User: How does this nanobody sit on its target, molybdenum cofactor cytidylyltransferase?

Target: MSADANIAVIVLAAGGSTRLGRPKQLVQFKGETLLEHTLKQVNMLGFQRKVLVLGSRHEEILGKIDVNGYQVVVNPDWQQGMASSIKLGLKAASAAEALDHALFLVSDQPFLERTNLIKLVHAQLTKNPKATYSKYGDNIGVPAIFSKEAFPLLMQLEGDEGAKKLIHLKDFDYGTEVFSKGGFDVDTEEDVRQLKQMDV

Starting nanobody: QVQLVETGGGLVQPGGSLKLSCAASGSISNFDYTGWYRQAPGKQRELVATMIGDGSTFSEDSVKGRFTISRDNAKNTVYLQMNSLKPEDTAVYYCNALSLRGGIKLYWGQGTQVTVSS

This is the structural model for those sequences.
């Protein structure tokens, strides 16, 4: 028996990098930028609908990175918080055809690999929860995949709310999939220094 | 449409071995995930072993060291080698696969019975 699914990928890369002082999307690790690494891991898989949400310093980023295979959308409201980028990305991904699921990623997790995404999609399709989140230690978060039943809830997010807020809703059925290295994200110069010491 | 068909189940004594086969009706080179699940009577279906991407494998703790997943792309077949079988391994075993290429498709086989009994 088989099941077909329409899944869009939404890469959220609109945020500012005020603590770092330069675009964290462009931080180099192992010969490529963090954003290029994320886009490449997704491009190694066969997703046909891929959206990249930019905001802060989007012209600089687009001038330095090949984004072929992605529909780029620029969020002018990125300073209002993560919710505006989530909603813009979901709107763009839904515009051309109906979706069964939306897979959200960020670009500041340098240890993301395509195997993490494969496991996440498999878990979502096998158990059919409203969402499956990545789990790193006692925390959950992105990458995360949402069924279309959760889309109206994502559209109600506000301010700095991320998609993780939905786990607190009554009757919100969700699963998790381990991504132990996902807990490391790049936000400061110290994070960059630690990243270069963690040659994995 | 790819179909998965499991074979190799049967009755075996405790401590014995079986090798399950999952034959695909089409190419498996595009499977990003292959796995084996099992379901004992009255229990939920549980993961046994997986192979992801280009060959990374994982086995659940209850079967670690005893069960090994492998595949042969030329034969379009996924395998589960089961050694040191115990009565607790009695279940229907299902082959499962995910392809993210050419459309996203999740496949399940029909299952094969494994019975471990004296």
């Amino acid at each position: 028996m088989s099941a077909d699914a329409n899944i869009a990928v939404i890469v959220l890369a609109a945020g500012g990098s005020t603590r770092l002082g330069r675009p964290k999307q462009l931080v180099q690790f192992k010969g490529e930028t963090l954003l290029e690494h994320t886009l490449k891991q997704v491009n190694m898989l066969g997703f046909q609908r891929k959206v990249l949400v930019l905001g802060s310093r989007h012209e600089e980023i687009l001038g330095k990175i090949d984004v072929n295979g992605y529909q780029v959308v620029v969020n002018p409201d990125w300073q209002q918080g993560m919710a505006s980028s989530i909603k813009l990305g979901l709107k763009a991904a839904s515009a051309a055809e109906a979706l069964d699921h939306a897979l959200f990623l960020v670009s500041d997790q340098p240890f993301l690999e395509r195997t993490n995404l494969i496991k996440l999609v498999h878990a979502q399709l096998t158990k059919n929860p409203k969402a499956t989140y990545s789990k790193y230690g006692d925390n959950i978060g992105v990458p995360a995949i949402f069924s279309k039943e959760a889309f109206p809830l994502l559209m109600q997010l506000e301010g700095d709310e991320g998609a993780k807020k939905l786990i607190h809703l009554k009757d919100f059925d969700y699963g998790t999939e381990v991504f132990s290295k996902g807990g490391f994200d790049v936000d400061t110069e110290e994070d960059v220094r630690q990243l270069k010491q963690m040659d994995v | 449409q790819v179909q998965l068909v499991e074979t190799g189940g049967g009755l075996v004594q405790p401590g014995g071995s079986l090798k399950l086969s999952c034959a695909a009706s089409g190419s498996i080179s595009n499977f990003d995930y292959t796995g084996w699940y099992r379901q004992a009577p009255g229990k939920q279906r549980e993961l046994v072993a997986t192979m992801i991407g280009d060959g990374s494998t994982f086995s659940e703790d209850s079967v670690k060291g005893r069960f090994t997943i492998s595949r042969d792309n030329a034969k379009n077949t996924v395998y589960l080698q089961m050694n040191s079988l115990k009565p607790e391994d009695t279940a229907v075993y299902y082959c499962n696969a995910l392809s993210l290429r050419g459309g996203i498709k999740l496949y399940w086989g029909q299952g094969t019975q494994v019975t471990v009994s004296s």

Expert: Nothing here has been made or assayed, so all structures and binding outcomes are predictions. Numbering is sequential along each chain, with no antibody scheme.

The nanobody covers a target helix. CDR1 Asp32 and Tyr33 and CDR2 Ile52 lie against the target's Ile118, while Tyr33, framework Tyr37 and CDR3 Asn96 and Leu98 surround its His122. Further along CDR3, Leu100 and Ile104 meet a hydrophobic patch formed by the target's Ile7, Leu45, Phe47 and Val121. The backbones of Ile104 and Leu106 hydrogen-bond to the target's N-terminal strand. This design is our initial reference, and any mutant that beats the reference replaces it.

User: What does Asn96Ser do in CDR3?

Expert: The mutant underperforms in silico. Asn96 both hydrogen-bonds to the target's His122 and rests against it, whereas the shorter serine keeps only the bond. The binder's Tyr37 gains a bond to that histidine, but its Ile52 leaves target Lys119. A close fit against His122 seems to matter alongside hydrogen bonding.

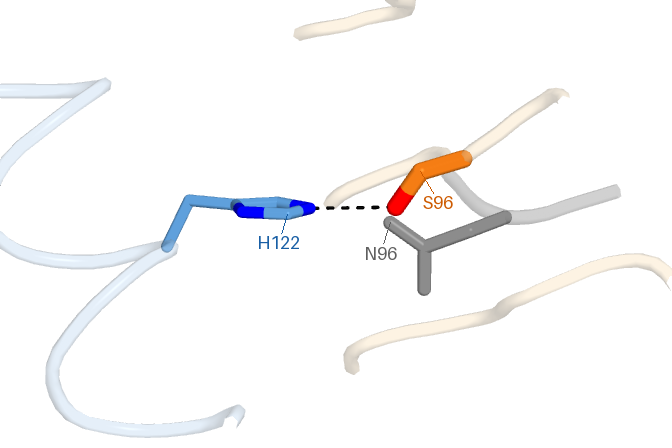
Asn96Ser beside target His122, with the old side chain gray, the new one orange and target residues blue. The close-ups each come from a single predicted structure, whose polar contacts are dashed; the text goes by what most predictions agree on, which may be fewer bonds.

User: What about Asp32Asn/Tyr33Leu in CDR1?

Expert: By the model, it is far less likely to bind. Asn32 still touches the target's Ile118, and Leu33 keeps the tyrosine's partners, Ile118 and His122, while adding Lys119. The contacts therefore don't explain the drop. A negative charge and an aromatic ring disappear together, and either could be responsible.

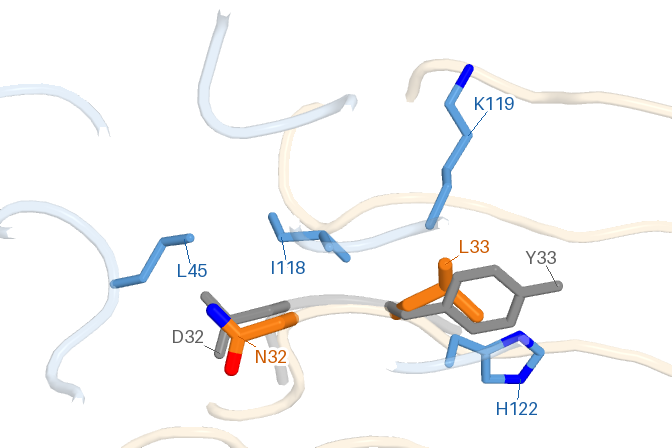
Asp32Asn/Tyr33Leu with target Leu45, Ile118, Lys119 and His122.

User: And Tyr33Thr alone?

Expert: It is far inferior by the score. Threonine touches the target's Ile118 but no longer reaches His122. The binder also shifts, with Asp32 leaving target Ile118 to hydrogen-bond to the Gly46 backbone. The tyrosine's broad ring probably helps seat CDR1 on the helix.

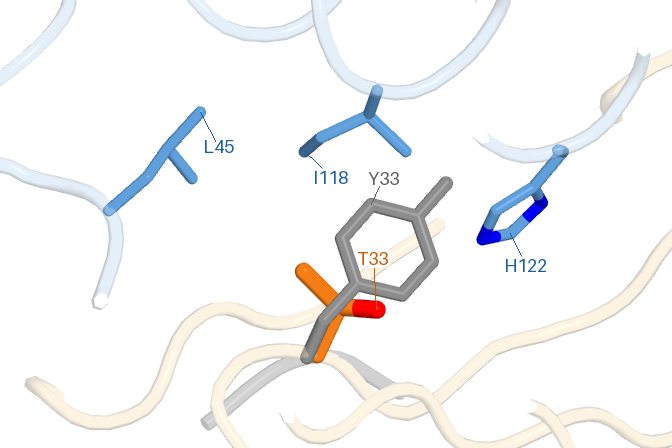
Tyr33Thr with target Leu45, Ile118 and His122, the old binder laid onto the new pose.

User: How does Leu106Met fare in CDR3?

Expert: It is level with the reference in silico, so leucine stays. Methionine preserves the backbone bond to the target's Ala3 and the contact with Leu125, and also reaches Thr126. One flexible hydrophobic side chain apparently serves as well as the other.

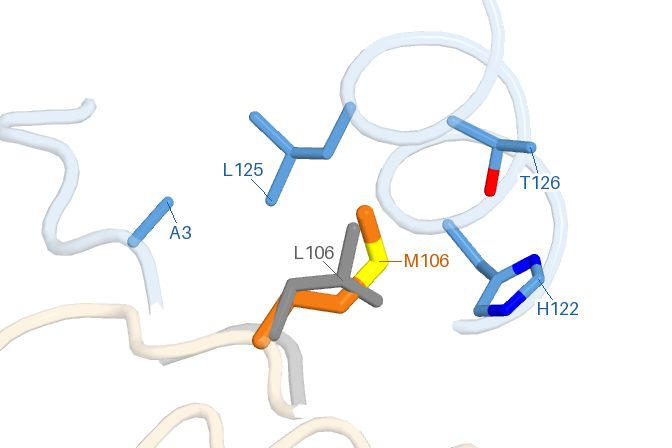
Leu106Met with target Ala3, His122, Leu125 and Thr126.

User: What happens with Ile104Val/Leu106Asn, both in CDR3?

Expert: The model rates this mutant less likely to bind. Both backbone bonds to the target strand survive, but Val104 loses the target's Phe47 and the polar Asn106 loses its Leu125. The binder's Leu98 also comes away from target Val121. Thinner hydrophobic packing is a plausible cause, though the pair doesn't show which mutation costs more.

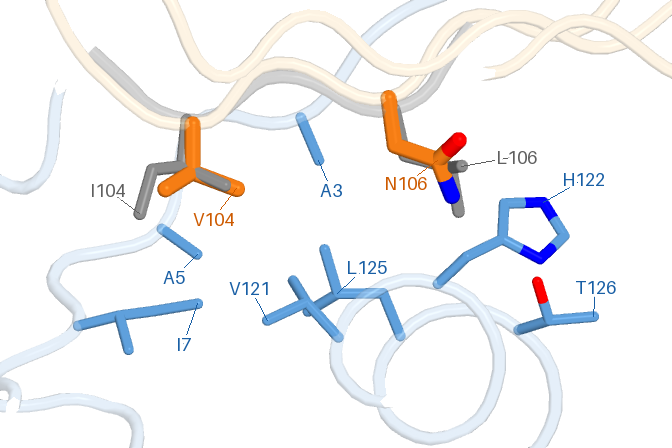
Ile104Val/Leu106Asn with target Ala3, Ala5, Ile7, Val121, His122, Leu125 and Thr126.

User: What does Leu100His do in that loop?

Expert: It underperforms by a wide margin in silico. Leu100 nestles against the target's Leu45, Phe47 and Val121, with a backbone bond to Gly46. Histidine touches only Leu45 and Gly46 and loses that bond, and the binder's Ile104 loses its own to target Ala5. A polar ring seems to fit this greasy patch badly enough to unsettle the loop.

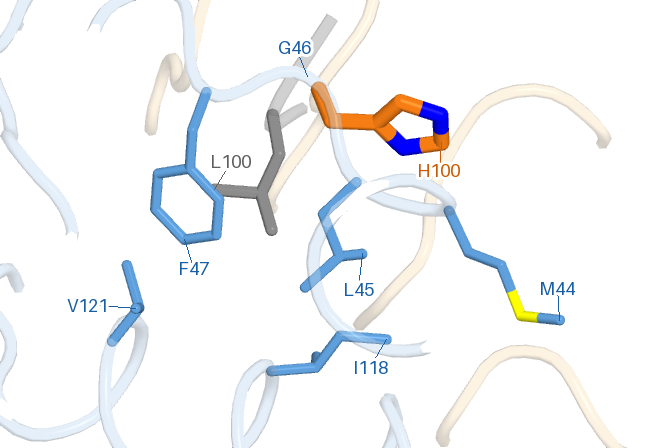
Leu100His with target Met44, Leu45, Gly46, Phe47, Ile118 and Val121.

User: And Ile52Arg in CDR2?

Expert: The score puts it far below the reference. Ile52 lies on the target's Thr115, Ile118 and Lys119, but the mutant has no reliable pose from which to read new contacts. A positive charge may be unwelcome so near the target's Lys119 and hydrophobic Ile118.

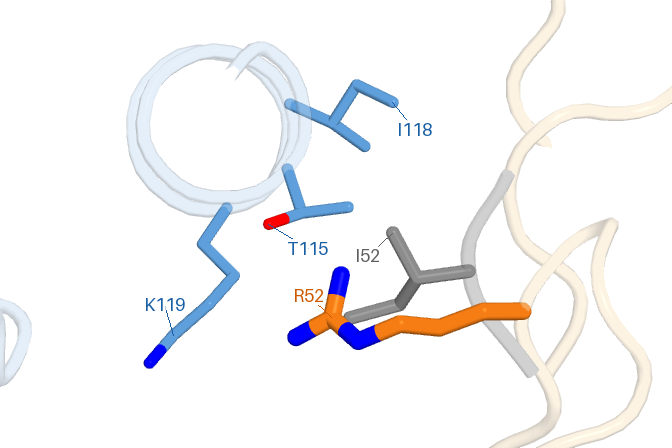
Ile52Arg with target Thr115, Ile118 and Lys119.

User: What about Arg101His in CDR3?

Expert: By the model, it is about as likely to bind as the reference, which stands. Arg101 only grazes the target's Met44 and Gly46, while histidine settles against Leu45. Next door, the binder's Leu100 trades target Phe47 for Ile118. Position 101 looks peripheral, with little depending on its charge.

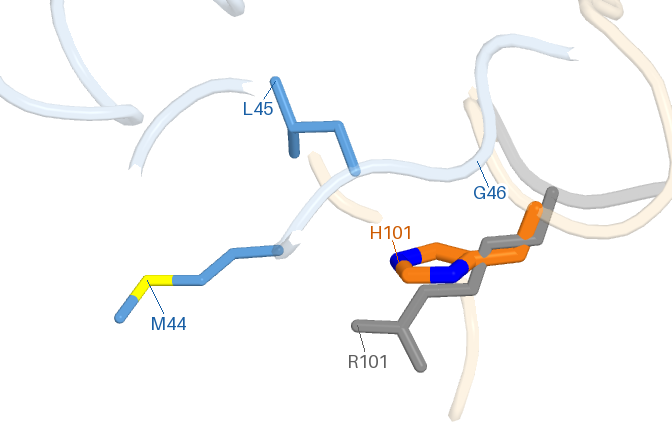
Arg101His with target Met44, Leu45 and Gly46.

User: How does Tyr33Pro fare in CDR1?

Expert: In silico, it underperforms heavily. Proline still touches the target's Ile118 and His122, so its own partners don't explain the result, although the binder's Tyr37 loses His122 and its Leu100 loses target Leu45. Proline may constrain the loop, but the mutants with leucine and threonine here also fall far behind. Their shared lack of an aromatic ring is the simplest inference.

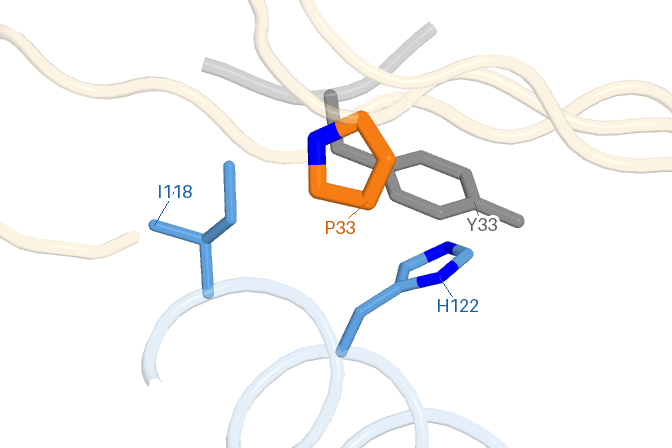
Tyr33Pro with target Ile118 and His122.

User: What does Ile52Val do in CDR2?

Expert: The score is essentially unchanged, and isoleucine stays. Valine meets the same target residues, Thr115, Ile118 and Lys119, so isoleucine's extra carbon appears dispensable.

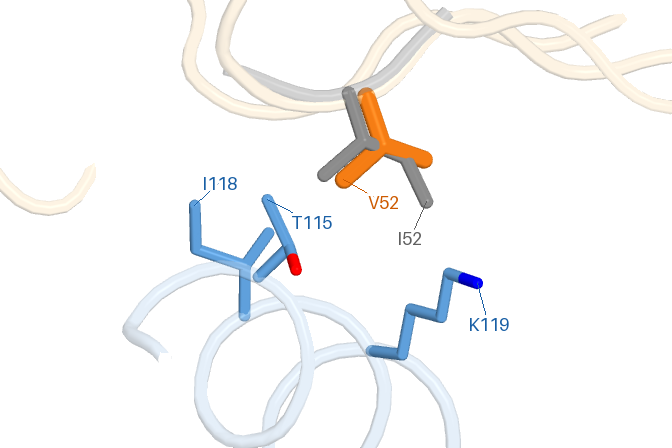
Ile52Val with target Thr115, Ile118 and Lys119.

User: And Ile104Trp in CDR3?

Expert: This mutant is inferior by the score. Tryptophan keeps the backbone bond to the target's Ala5 and the contacts with Ile7 and Phe47, and spreads onto Leu45 and Val121. However, it stops packing against Ala5, and the binder's Asp32 and Asn96 lose their packing on target Ile118 and His122, respectively. The bulky ring may gain its reach by displacing the rest of the interface.

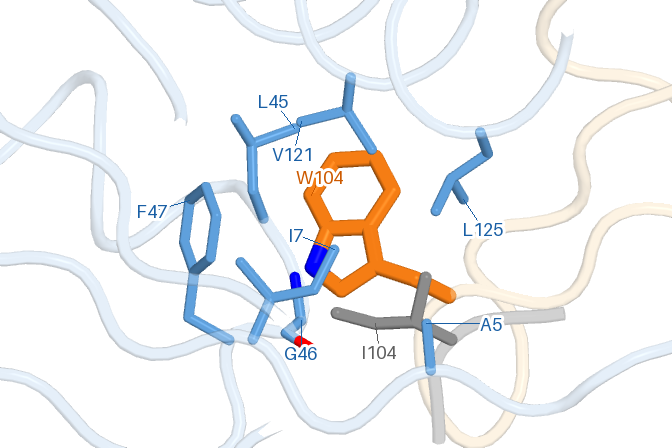
Ile104Trp with target Ala5, Ile7, Leu45, Gly46, Phe47, Val121 and Leu125.

User: What happens with Ile52Phe in CDR2?

Expert: It matches the reference in silico and isn't carried forward. The ring lies on the target's Thr115, Ile118 and Lys119, just as isoleucine does. Together with the valine and arginine results, this suggests that hydrophobic character matters more here than size.

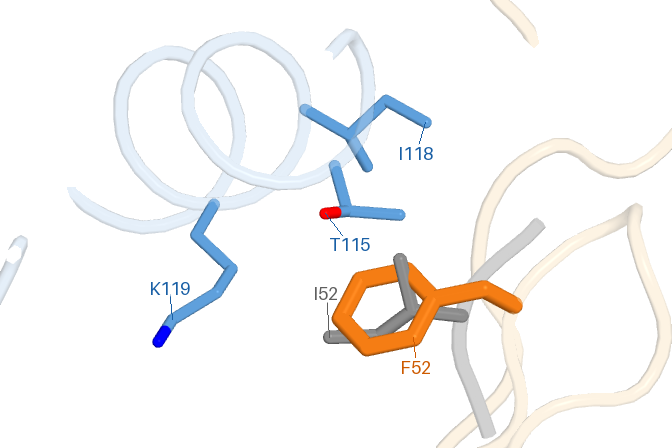
Ile52Phe with target Thr115, Ile118 and Lys119.

User: What about Asp32Tyr in CDR1?

Expert: It is much less likely to bind, by the model. Asp32 rests against the target's Ile118, and with tyrosine the binder's placement is too uncertain to describe. The ring may crowd the helix, or the lost charge may matter near target Arg114. The latter would also fit the mutant containing Asp32Asn, though the reference shows no salt bridge there.

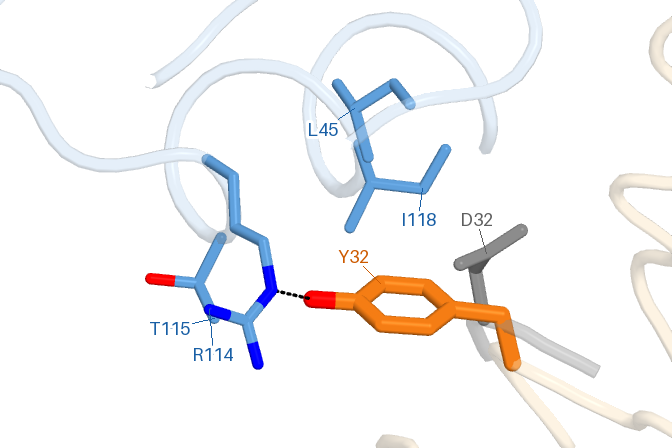
Asp32Tyr with target Leu45, Arg114, Thr115 and Ile118.

User: How does Leu100Ile/Ile104Val fare in CDR3?

Expert: It outperforms the reference in silico and takes its place. Ile100 keeps the target's Leu45 and Phe47 and the backbone bond to Gly46, and now packs against Gly46 instead of Val121. Val104 holds on to target Ile7 and Phe47 and still bonds to Ala5, though it no longer packs there. The binder's Gly102 gains a backbone bond to target Gly46, while its Asn96 loses packing on His122.

These compact, branched side chains may let CDR3 settle closer to the target's loop. Neither is examined alone, and Val104 also appears in an inferior mutant, so the credit belongs to the pair.

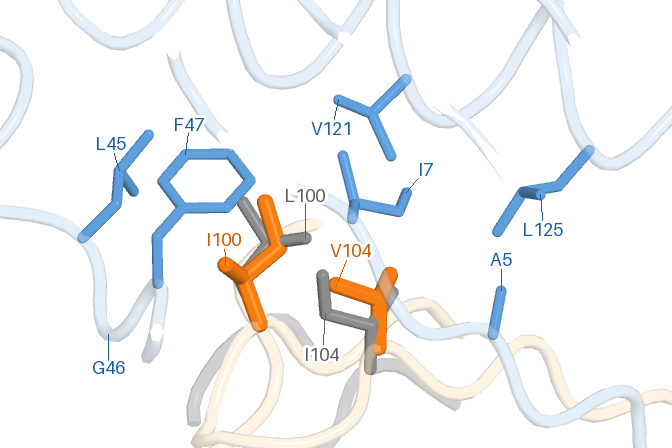
Leu100Ile/Ile104Val with target Ala5, Ile7, Leu45, Gly46, Phe47, Val121 and Leu125.

User: What does Gly103Arg do in the same loop?

Expert: By the model, this mutant is more likely to bind, and it becomes the reference, retaining Ile100 and Val104. Gly103 merely brushes the target's Ala5 and Gln48. Arginine forms salt bridges with the target's Asp4 and Asp100, and also lies along Asp4 and hydrogen-bonds to its backbone. The binder's Val104 picks up target Leu125, while its Tyr107 and Trp108 let go of the target's N-terminal tip. Pairing a positive charge with these acidic residues probably drives the gain.

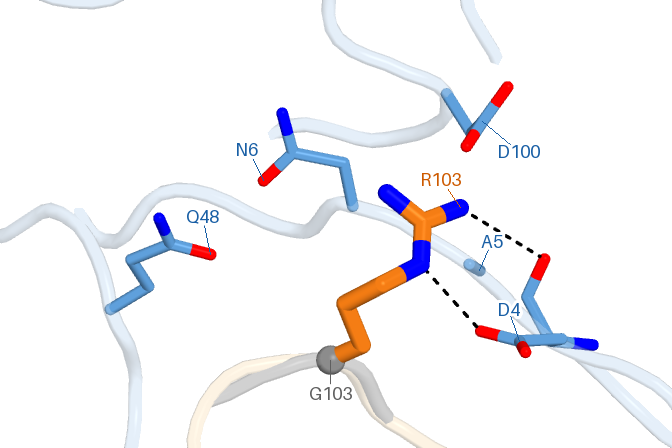
Gly103Arg with target Asp4, Ala5, Asn6, Gln48 and Asp100.

User: And Leu98Ser/Leu106Tyr, also in CDR3?

Expert: By the score, it is far inferior to the reference. Ser98 hydrogen-bonds to the target's His122 but gives up leucine's packing on Val121 and His122. Tyr106 keeps target Ala3 and Leu125, adds His122 and Thr126, and hydrogen-bonds to the threonine. Meanwhile, the binder's Val104 loses target Phe47, and its Arg103 loses the bond to the Asp4 backbone. The new polar bonds seem not to repay the disturbed packing, though either mutation could be the cause.

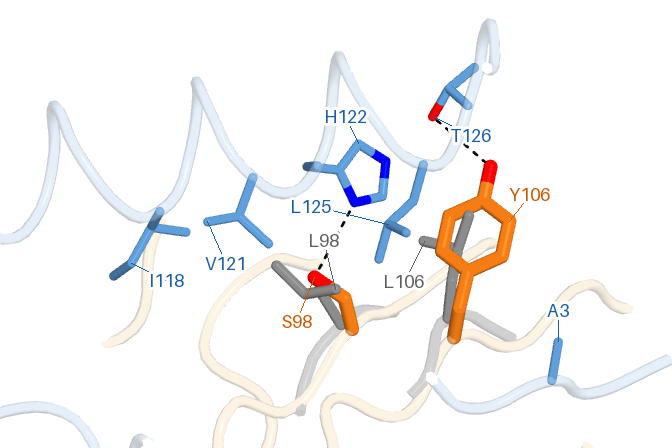
Leu98Ser/Leu106Tyr with target Ala3, Ile118, Val121, His122, Leu125 and Thr126.

User: Which design comes out best overall?

Expert: The one carrying Leu100Ile/Gly103Arg/Ile104Val. It far outperforms the starting nanobody in silico, and its interface is predicted with confidence.

Final nanobody: QVQLVETGGGLVQPGGSLKLSCAASGSISNFDYTGWYRQAPGKQRELVATMIGDGSTFSEDSVKGRFTISRDNAKNTVYLQMNSLKPEDTAVYYCNALSIRGRVKLYWGQGTQVTVSS

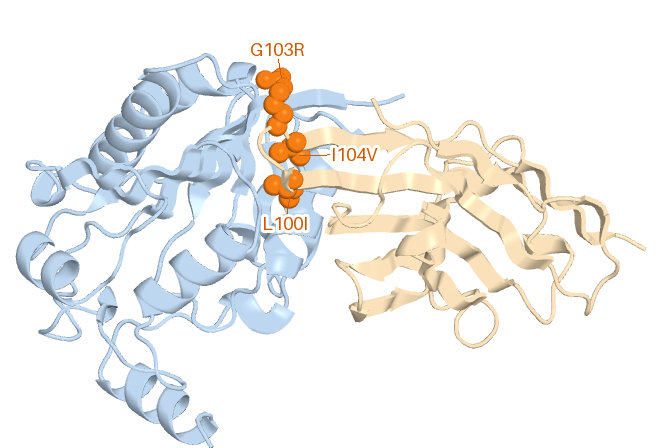
The whole final complex, with the target pale blue, the binder pale orange and side chains that differ from the start as orange spheres.

User: So what does this target want from a binder?

Expert: Against the target's helix, the predictions favor a binder with Asp32 and aromatic Tyr33 on Ile118, Asn96 and Leu98 around His122, and a hydrophobic residue at 52, where isoleucine, valine and phenylalanine do about equally well.

In CDR3, they favor Ile100 and Val104 together on the target's hydrophobic patch, Arg103 facing its Asp4 and Asp100, and leucine or methionine at 106 against its Leu125. Backbone bonds to the target's Ala3, Ala5 and Gly46 hold that loop in place, while binder position 101 accepts arginine or histidine.

The predictions argue against replacing the binder's Tyr33 with a nonaromatic residue, shortening Asn96 to serine, placing bulky rings at 32 or 104, or putting arginine at 52 or histidine at 100. Polar replacements at 98 and 106 also look unfavorable, although that evidence comes only from paired mutations.